# Nanobody variants against a GIY-YIG domain-containing protein

The target was a GIY-YIG domain-containing protein.

Target sequence: MTAAVYMLRCADGSYYVGSTSAEDRERRLLEHQSGAYRGYTYSRRPVELVWSEEFDRLTDAYAAEHQIKGWSRAKKEALIRGDWAAIRELAKRR

Starting nanobody (VHH) sequence, numbered sequentially along the chain: QVQLVETGGGLVQPGGSLRLSCTASGFTFEGSPMNWVRQAPGKGLEWLSSITASGDETLYADSVKGRFTISRDNAKNTLYLQMNSLQPDDTAVYFCAKIYIIFLENAGLYWGQGTQVTVSS

Predicted complex (target, then binder):
Amino acid sequence: MTAAVYMLRCADGSYYVGSTSAEDRERRLLEHQSGAYRGYTYSRRPVELVWSEEFDRLTDAYAAEHQIKGWSRAKKEALIRGDWAAIRELAKRR
Amino acid sequence: QVQLVETGGGLVQPGGSLRLSCTASGFTFEGSPMNWVRQAPGKGLEWLSSITASGDETLYADSVKGRFTISRDNAKNTLYLQMNSLQPDDTAVYFCAKIYIIFLENAGLYWGQGTQVTVSS
């Protein structure tokens, strides 16, 4: 089973990182938008998918989710921009 | 399996234009920021441009700003680079690239086999 890790930009400018099966990612995004998902994003709708990556192993997806949740806002924004050099540079300051 | 296939390279005279394409498969393209990089003979990789997943923000290296334009068509899983005012120093193999997450090292880069661009009179 393939898993997906995804990042949403919320209406208040904050970021949400979650994971799901890759087949379910589109449905999970719809659940966030519609308010069927009553977590962090509920009061911060509408949301926008700004990054996603698929993993062959569930354990790799969980590790990536945990890693990215811990990233600073600057590093998350560098990922969103596709700024590989900035991501590597910001990791050094940790 | 991530696959990136670059096309559109060729021989062009100085001042000319080319449009490169990159078709993507094996990942969710519309959720992935994308990049163009190049490698000239005997040199390392040079980053040229980045674009957000939706295409709403772009970045350019100073060496190409104003001459190159990155764009994407998420319905076709395709990334583009419009290159204008080409000069001999732009001669290189051009690659589209995506960031991937590496545990412990943070991030790496996938790229395709590339497409050769040669600017010569």

All structures were computed, and every effect on binding is a prediction from those models rather than a measurement.

## Step 1: F27K

The starting design served as the first reference, the running best against which each variant was compared. F27K replaced an aromatic CDR1 residue whose contacts were unknown, since the reference had no reliable placement on the target. Predicted affinity decreased. The variant could not be placed reliably either, leaving the loss unexplained, and Phe27 stayed.

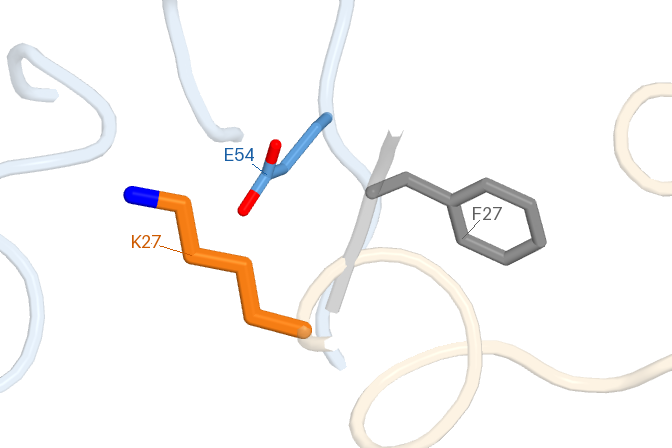
F27K near target Glu54, with the old binder laid onto the new pose, the old side chain in gray, the new in orange and the target in blue. Dashes in these pictures mark polar contacts in a single prediction; only those that persist from model to model count as bonds in the text.

## Step 2: T52L, Y100L, N106S

T52L in CDR2 accompanied Y100L and N106S in CDR3, all at positions without assignable contacts. The variant scored below the reference and was dropped. Its placement remained uncertain, and the three effects could not be separated.

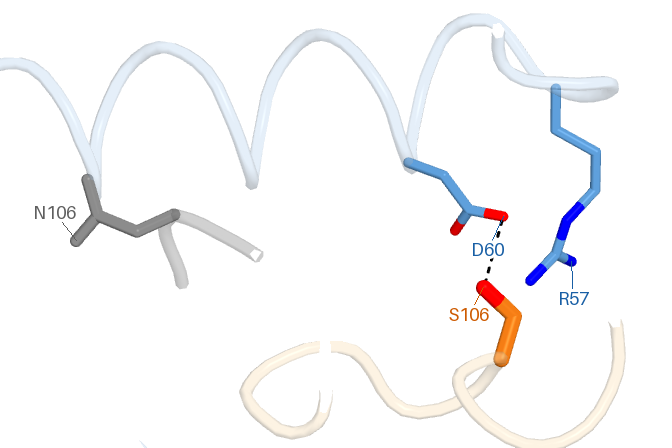
N106S near target Arg57 and Asp60, with the old binder laid onto the new pose.

## Step 3: G31I, N35H, L109V

G31I and N35H enlarged two CDR1 residues, while L109V shortened one in CDR3. None had known target partners. Predicted binding was reduced, and no dependable complex emerged to suggest why. All three were discarded.

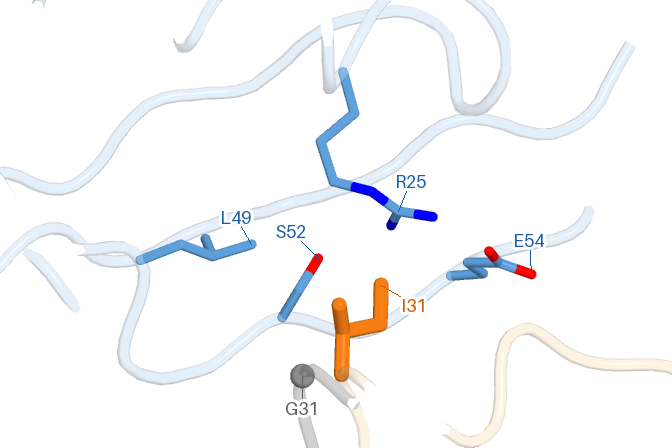
G31I with target Arg25, Leu49, Ser52 and Glu54.

## Step 4: T52F

T52F put an aromatic ring in place of a small polar CDR2 side chain with unresolved contacts. The variant underperformed in silico. Its binding geometry was also unresolved, and the binder kept Thr52.

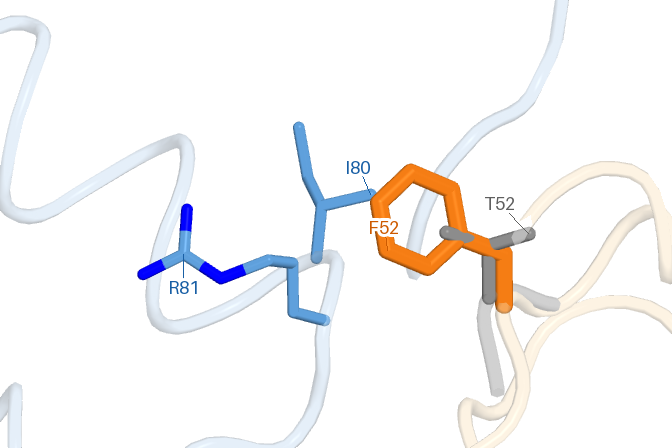
T52F beside target Ile80 and Arg81.

## Step 5: G31R

G31R added a long, positively charged side chain in CDR1, where the glycine still had no established partners. Predicted affinity decreased, and the model was too uncertain to supply a reason. The starting design remained the reference.

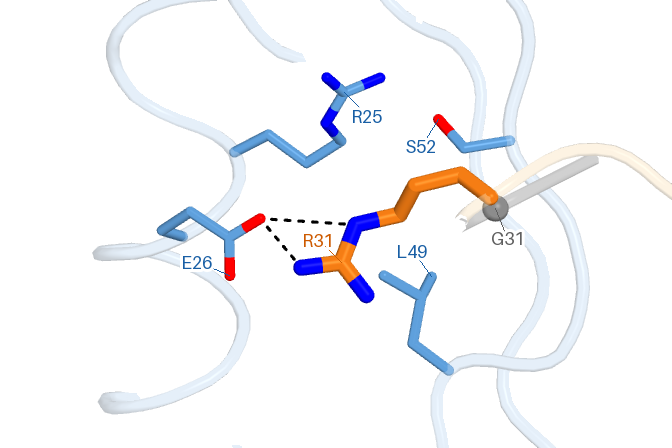
G31R with target Arg25, Glu26, Leu49 and Ser52.

## Step 6: F103L

F103L exchanged a CDR3 aromatic residue of unknown contacts for a smaller aliphatic one. Predicted affinity increased greatly, and the variant became the reference.

The binder now had a well-defined position, with its Leu103 resting against Asp60, Ala63 and Ala64 on a target helix. Leucine probably fitted the surface over these alanines better than a rigid phenyl ring could.

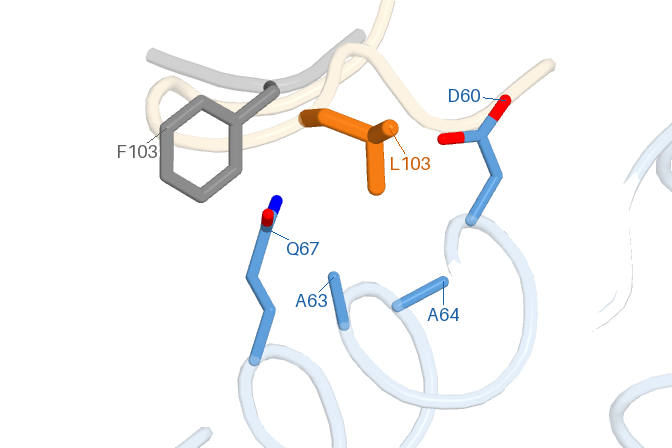
F103L with target Asp60, Ala63, Ala64 and Gln67.

## Step 7: L104F

L104F altered the next CDR3 residue, whose backbone hydrogen-bonded to target Gln67. The variant outperformed the reference in silico and was carried forward.

Phe104 preserved that bond and added packing against target Ala63. The extra nonpolar contact apparently outweighed the loss of a backbone hydrogen bond from binder Asn106 to target Gln67.

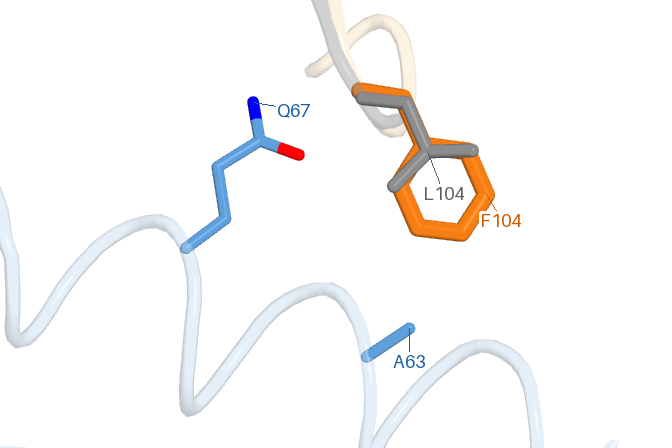
L104F beside target Ala63 and Gln67.

## Step 8: I101N

I101N placed a polar amide in CDR3. Ile101 had nestled among target Trp51, Glu53, Ile68 and Trp71, with a backbone hydrogen bond to Glu53. Predicted binding was sharply reduced, and Ile101 stayed.

The variant no longer had a reliable placement, suggesting that the isoleucine anchored the loop in a largely hydrophobic site.

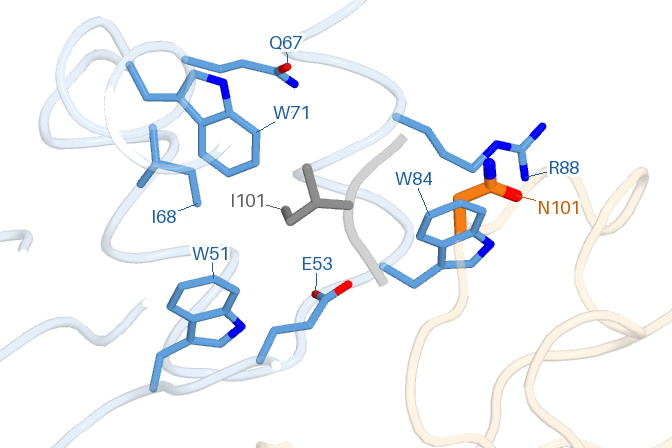
I101N near target Trp51, Glu53, Ile68 and Trp71, with the variant laid onto the earlier design's pose.

## Step 9: L103D

L103D introduced a carboxylate where the CDR3 leucine met target Asp60, Ala63 and Ala64. The variant scored far below the reference and was set aside.

No trustworthy complex was obtained. Aspartate plausibly sacrificed nonpolar packing while bringing a negative charge close to target Asp60.

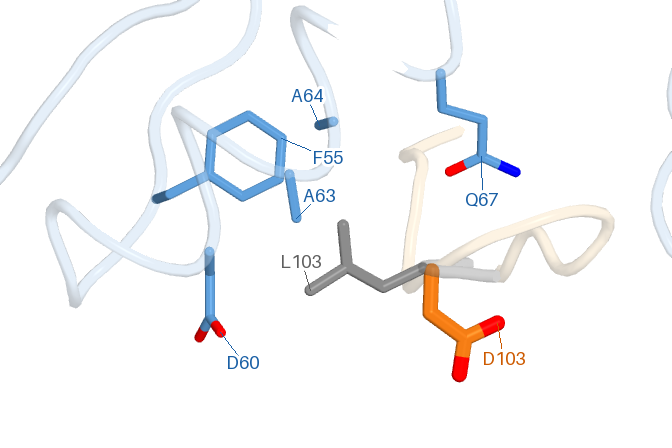
L103D with target Phe55, Asp60, Ala63 and Ala64.

## Step 10: I101K

I101K put lysine in place of the CDR3 isoleucine that touched target Trp51, Glu53, Ile68 and Trp71. Predicted affinity decreased steeply, so the reference stood.

The binder's position again became uncertain. Although lysine could in principle pair with target Glu53, burying its charge among hydrophobic residues probably cost more than any such pairing returned.

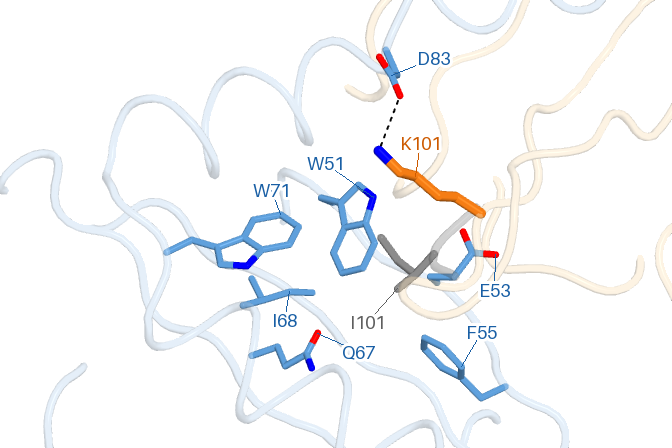
I101K with target Trp51, Glu53, Ile68 and Trp71.

## Step 11: T28S, T52S, N106G

T28S, T52S and N106G trimmed one residue in each CDR. Thr28 had touched target Arg25 and hydrogen-bonded to Glu54, while Thr52 lay against target Ile80. Asn106 had hydrogen-bonded to target Lys75 and the Ile87 backbone, and contacted Ala91. The combination underperformed in silico and was not kept.

Ser28 hydrogen-bonded to target Arg25 and retained the backbone bond to Glu54, but binder Ser52 and Gly106 only grazed the target. Losing the asparagine's bonds was a plausible cause, though it was not isolated.

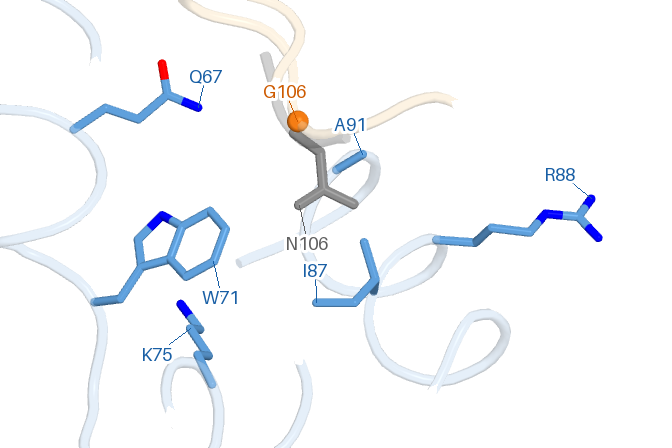
N106G with target Gln67, Lys75, Ile87 and Ala91.

## Step 12: F104S

F104S removed the ring from the CDR3 residue that covered target Ala63 and bonded through its backbone to Gln67. Predicted binding was reduced, and Phe104 was retained.

Ser104 made only glancing contact with target Gln67, so the larger side chain may have helped position the backbone. Elsewhere, binder Glu30 lost its salt bridge to target Arg25, and binder Asn106 its hydrogen bond to target Lys75.

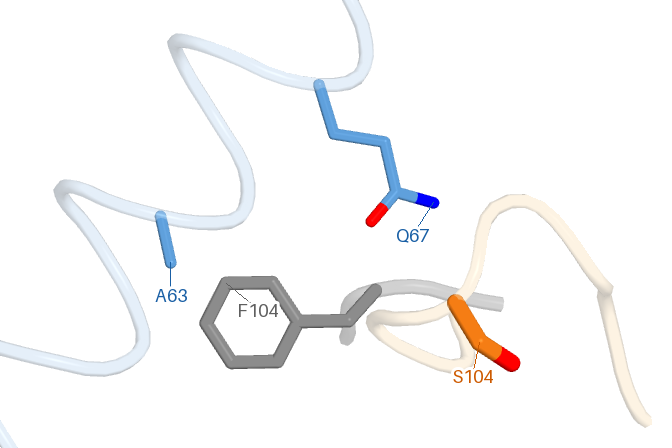
F104S beside target Ala63 and Gln67.

## Step 13: T28S, E30S, G31Y

T28S, E30S and G31Y all fell in CDR1. Thr28 had contacted target Arg25 and Glu54, Glu30 had formed a salt bridge with that arginine, and Gly31 had shared a backbone-to-backbone hydrogen bond with target Ser52. Predicted binding was improved, making this variant the reference.

Tyr31 kept the backbone bond, spread across target Arg25, Glu26, Leu49 and Ser52, and hydrogen-bonded to Glu26. Ser28 hydrogen-bonded to target Arg25 and Glu54, while Ser30 had no lasting contact. The tyrosine may have more than repaid the lost salt bridge, but the gain could be credited only to the three replacements together.

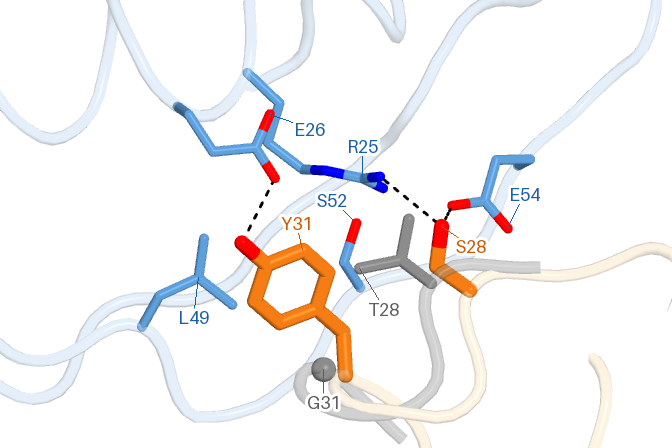
G31Y and T28S with target Arg25, Glu26, Leu49, Ser52 and Glu54.

## Step 14: Y100F, I101Y, L103F

Y100F, I101Y and L103F were combined in CDR3. Tyr100 had only brushed target Glu53, Ile101 had occupied the site by target Trp51 and Trp71, and Leu103 had met target Phe55, Asp60, Ala63 and Ala64. The variant was expected to be a much weaker binder and was dropped.

Phe100 remained peripheral, Tyr101 scarcely reached target Phe55, and Phe103 held no stable contact. The rings at 101 and 103 were probably too bulky, which for 103 agreed with step 6.

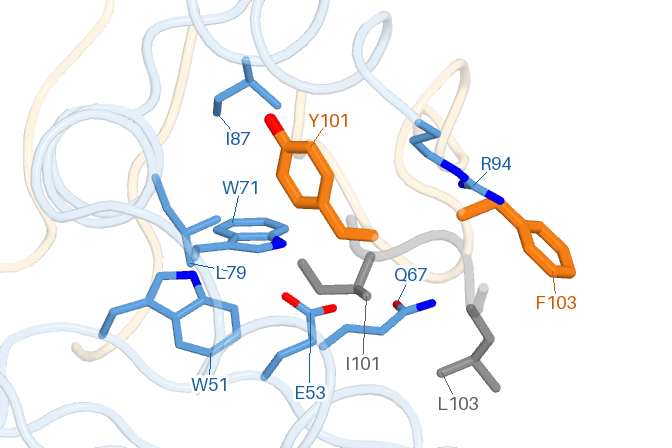
I101Y and L103F with target Trp51, Glu53, Gln67 and Trp71.

## Step 15: N35T, I101D, E105L

N35T in CDR1 came with I101D and E105L in CDR3. Asn35 had hydrogen-bonded to the target Gly82 backbone, Ile101 had filled its hydrophobic site, and Glu105 had lightly touched target Gln67. Predicted affinity decreased greatly, and none was kept.

Thr35 lost steady contact, Leu105 skimmed target Ala91, and Asp101 sat near the like-charged target Glu53. Repulsion and lost packing at 101 were the likeliest causes, given steps 8 and 10, though the other replacements could have contributed.

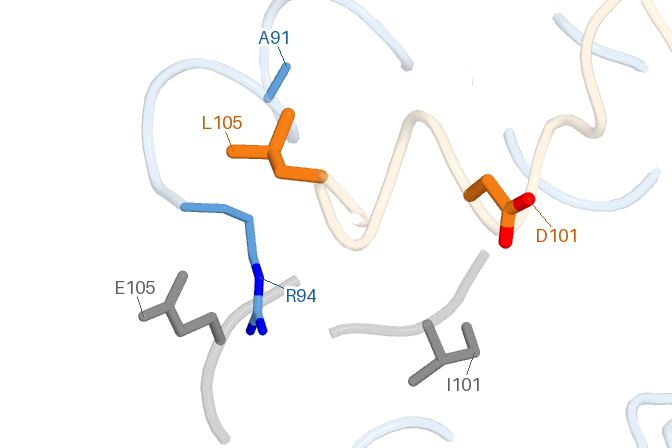
I101D and E105L with target Ala91 and Arg94, the old binder laid onto the new pose.

## Step 16: S50E

S50E lengthened and charged a CDR2 residue that had hydrogen-bonded to the target Arg81 backbone and lain against Gly82. The variant scored far below the reference, so Ser50 stayed.

Glu50 formed a salt bridge with target Arg81 but also pressed against Gly82 and the negatively charged Asp83. Binder Glu57 and Leu59 lost their packing on this stretch. Crowding and repulsion apparently outweighed the new ion pair.

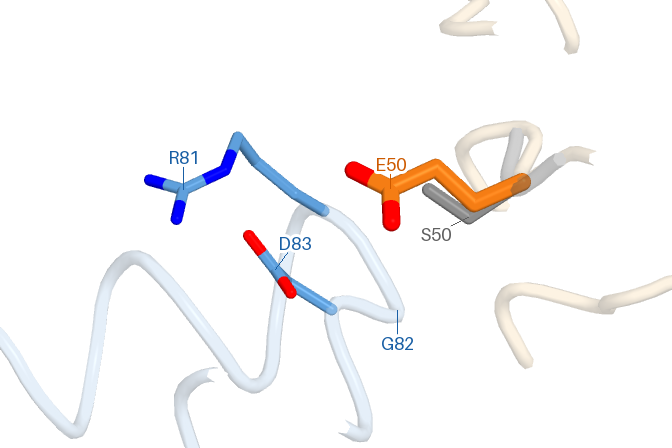
S50E with target Arg81, Gly82 and Asp83.

## Step 17: P33I

P33I replaced the CDR1 proline seated against target Trp51, Ile80 and Gly82. Predicted binding was strongly reduced, and the proline was retained.

Ile33 kept only the Ile80 contact. Binder Ser28 also lost its backbone bond to target Glu54, and binder Tyr31 disengaged from target Glu26. Proline's constrained ring may therefore have shaped the loop as well as fitting the surface.

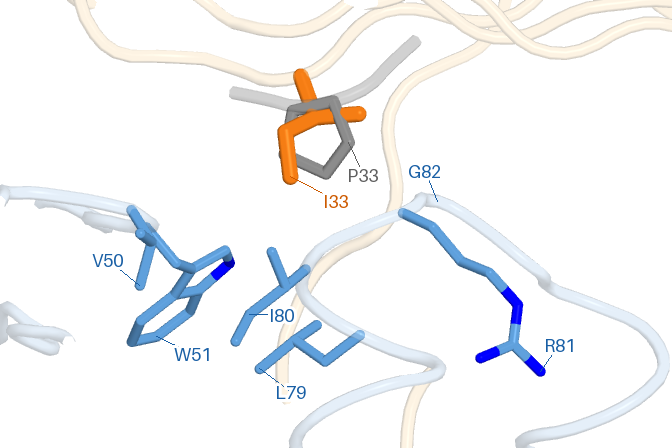
P33I with target Trp51, Ile80 and Gly82.

## Step 18: I51E

I51E introduced a charge at a CDR2 position in marginal contact with target Arg81. Predicted binding was essentially unchanged, and the reference kept Ile51.

Glu51 was just as peripheral, which probably explained the tolerance. Binder Thr52 gained packing against target Ile80 without evident benefit.

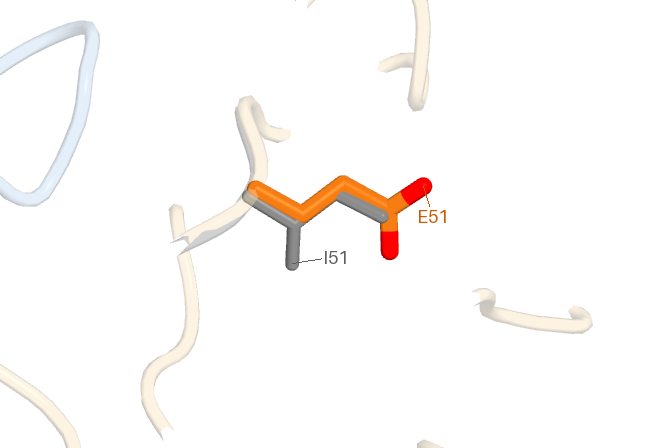
I51E, with no target residue close enough to be drawn.

## Step 19: L59W

L59W enlarged the CDR2 side chain that lay across target Arg81 and Asp83. The variant underperformed in silico and was not adopted.

Trp59 retained only the Arg81 contact. Binder Ser50 lost its hydrogen bond and packing, and binder Glu57 came away from target Arg81, suggesting that the indole disturbed a close fit.

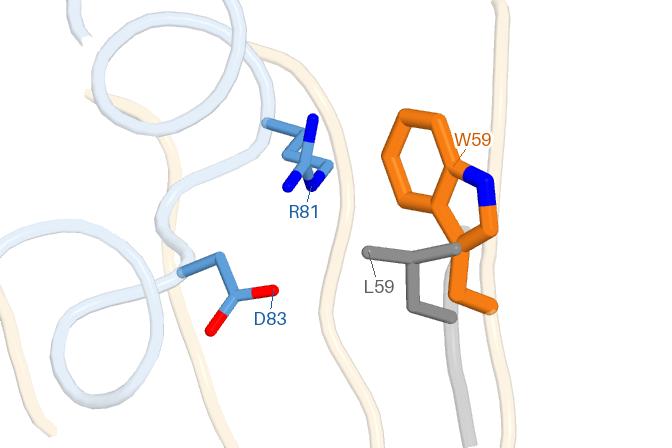
L59W beside target Arg81 and Asp83.

## The best design and what the predictions favored

The step 13 variant was the best overall. It carried T28S, E30S, G31Y, F103L and L104F, had a confidently modeled interface, and was expected to be a far stronger binder than the start.

Final sequence: QVQLVETGGGLVQPGGSLRLSCTASGFSFSYSPMNWVRQAPGKGLEWLSSITASGDETLYADSVKGRFTISRDNAKNTLYLQMNSLQPDDTAVYFCAKIYIILFENAGLYWGQGTQVTVSS

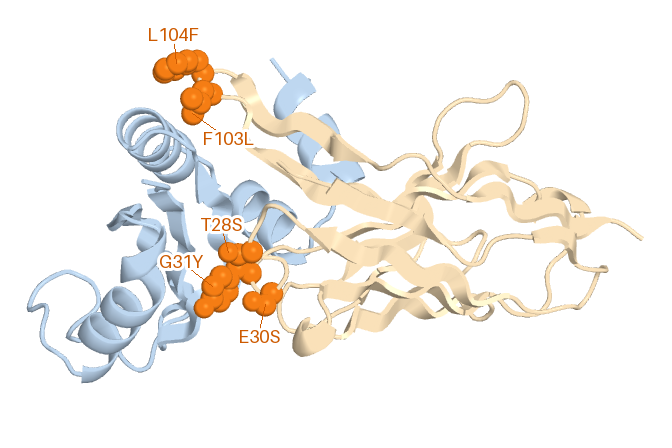
The whole final complex, with the target in pale blue, the binder in pale orange and side chains differing from the start as orange spheres.

In CDR3, the predictions favored hydrophobic side chains matched in size to their sites: isoleucine at 101 against target Trp51, Ile68 and Trp71, leucine at 103 over target Ala63 and Ala64, and phenylalanine at 104. In the final model, the backbones of binder residues 102, 104 and 106 hydrogen-bonded to target Gln67. Binder Asn106 also reached target Lys75, while binder Ile99 and Leu109 met target Trp84.

In CDR1, they favored proline at 33 and, as a set, serines at 28 and 30 with a tyrosine at 31 reaching target Arg25 and Glu26. In CDR2, they favored a small serine at 50 and a leucine at 59 along target Arg81 to Asp83.

The predictions argued against polar or charged residues at binder position 101, phenylalanine or aspartate at 103, serine at 104, glutamate at 50 and tryptophan at 59. Close fit appeared to matter more than salt bridges, and new acidic side chains fared poorly where they faced the target's own carboxylates.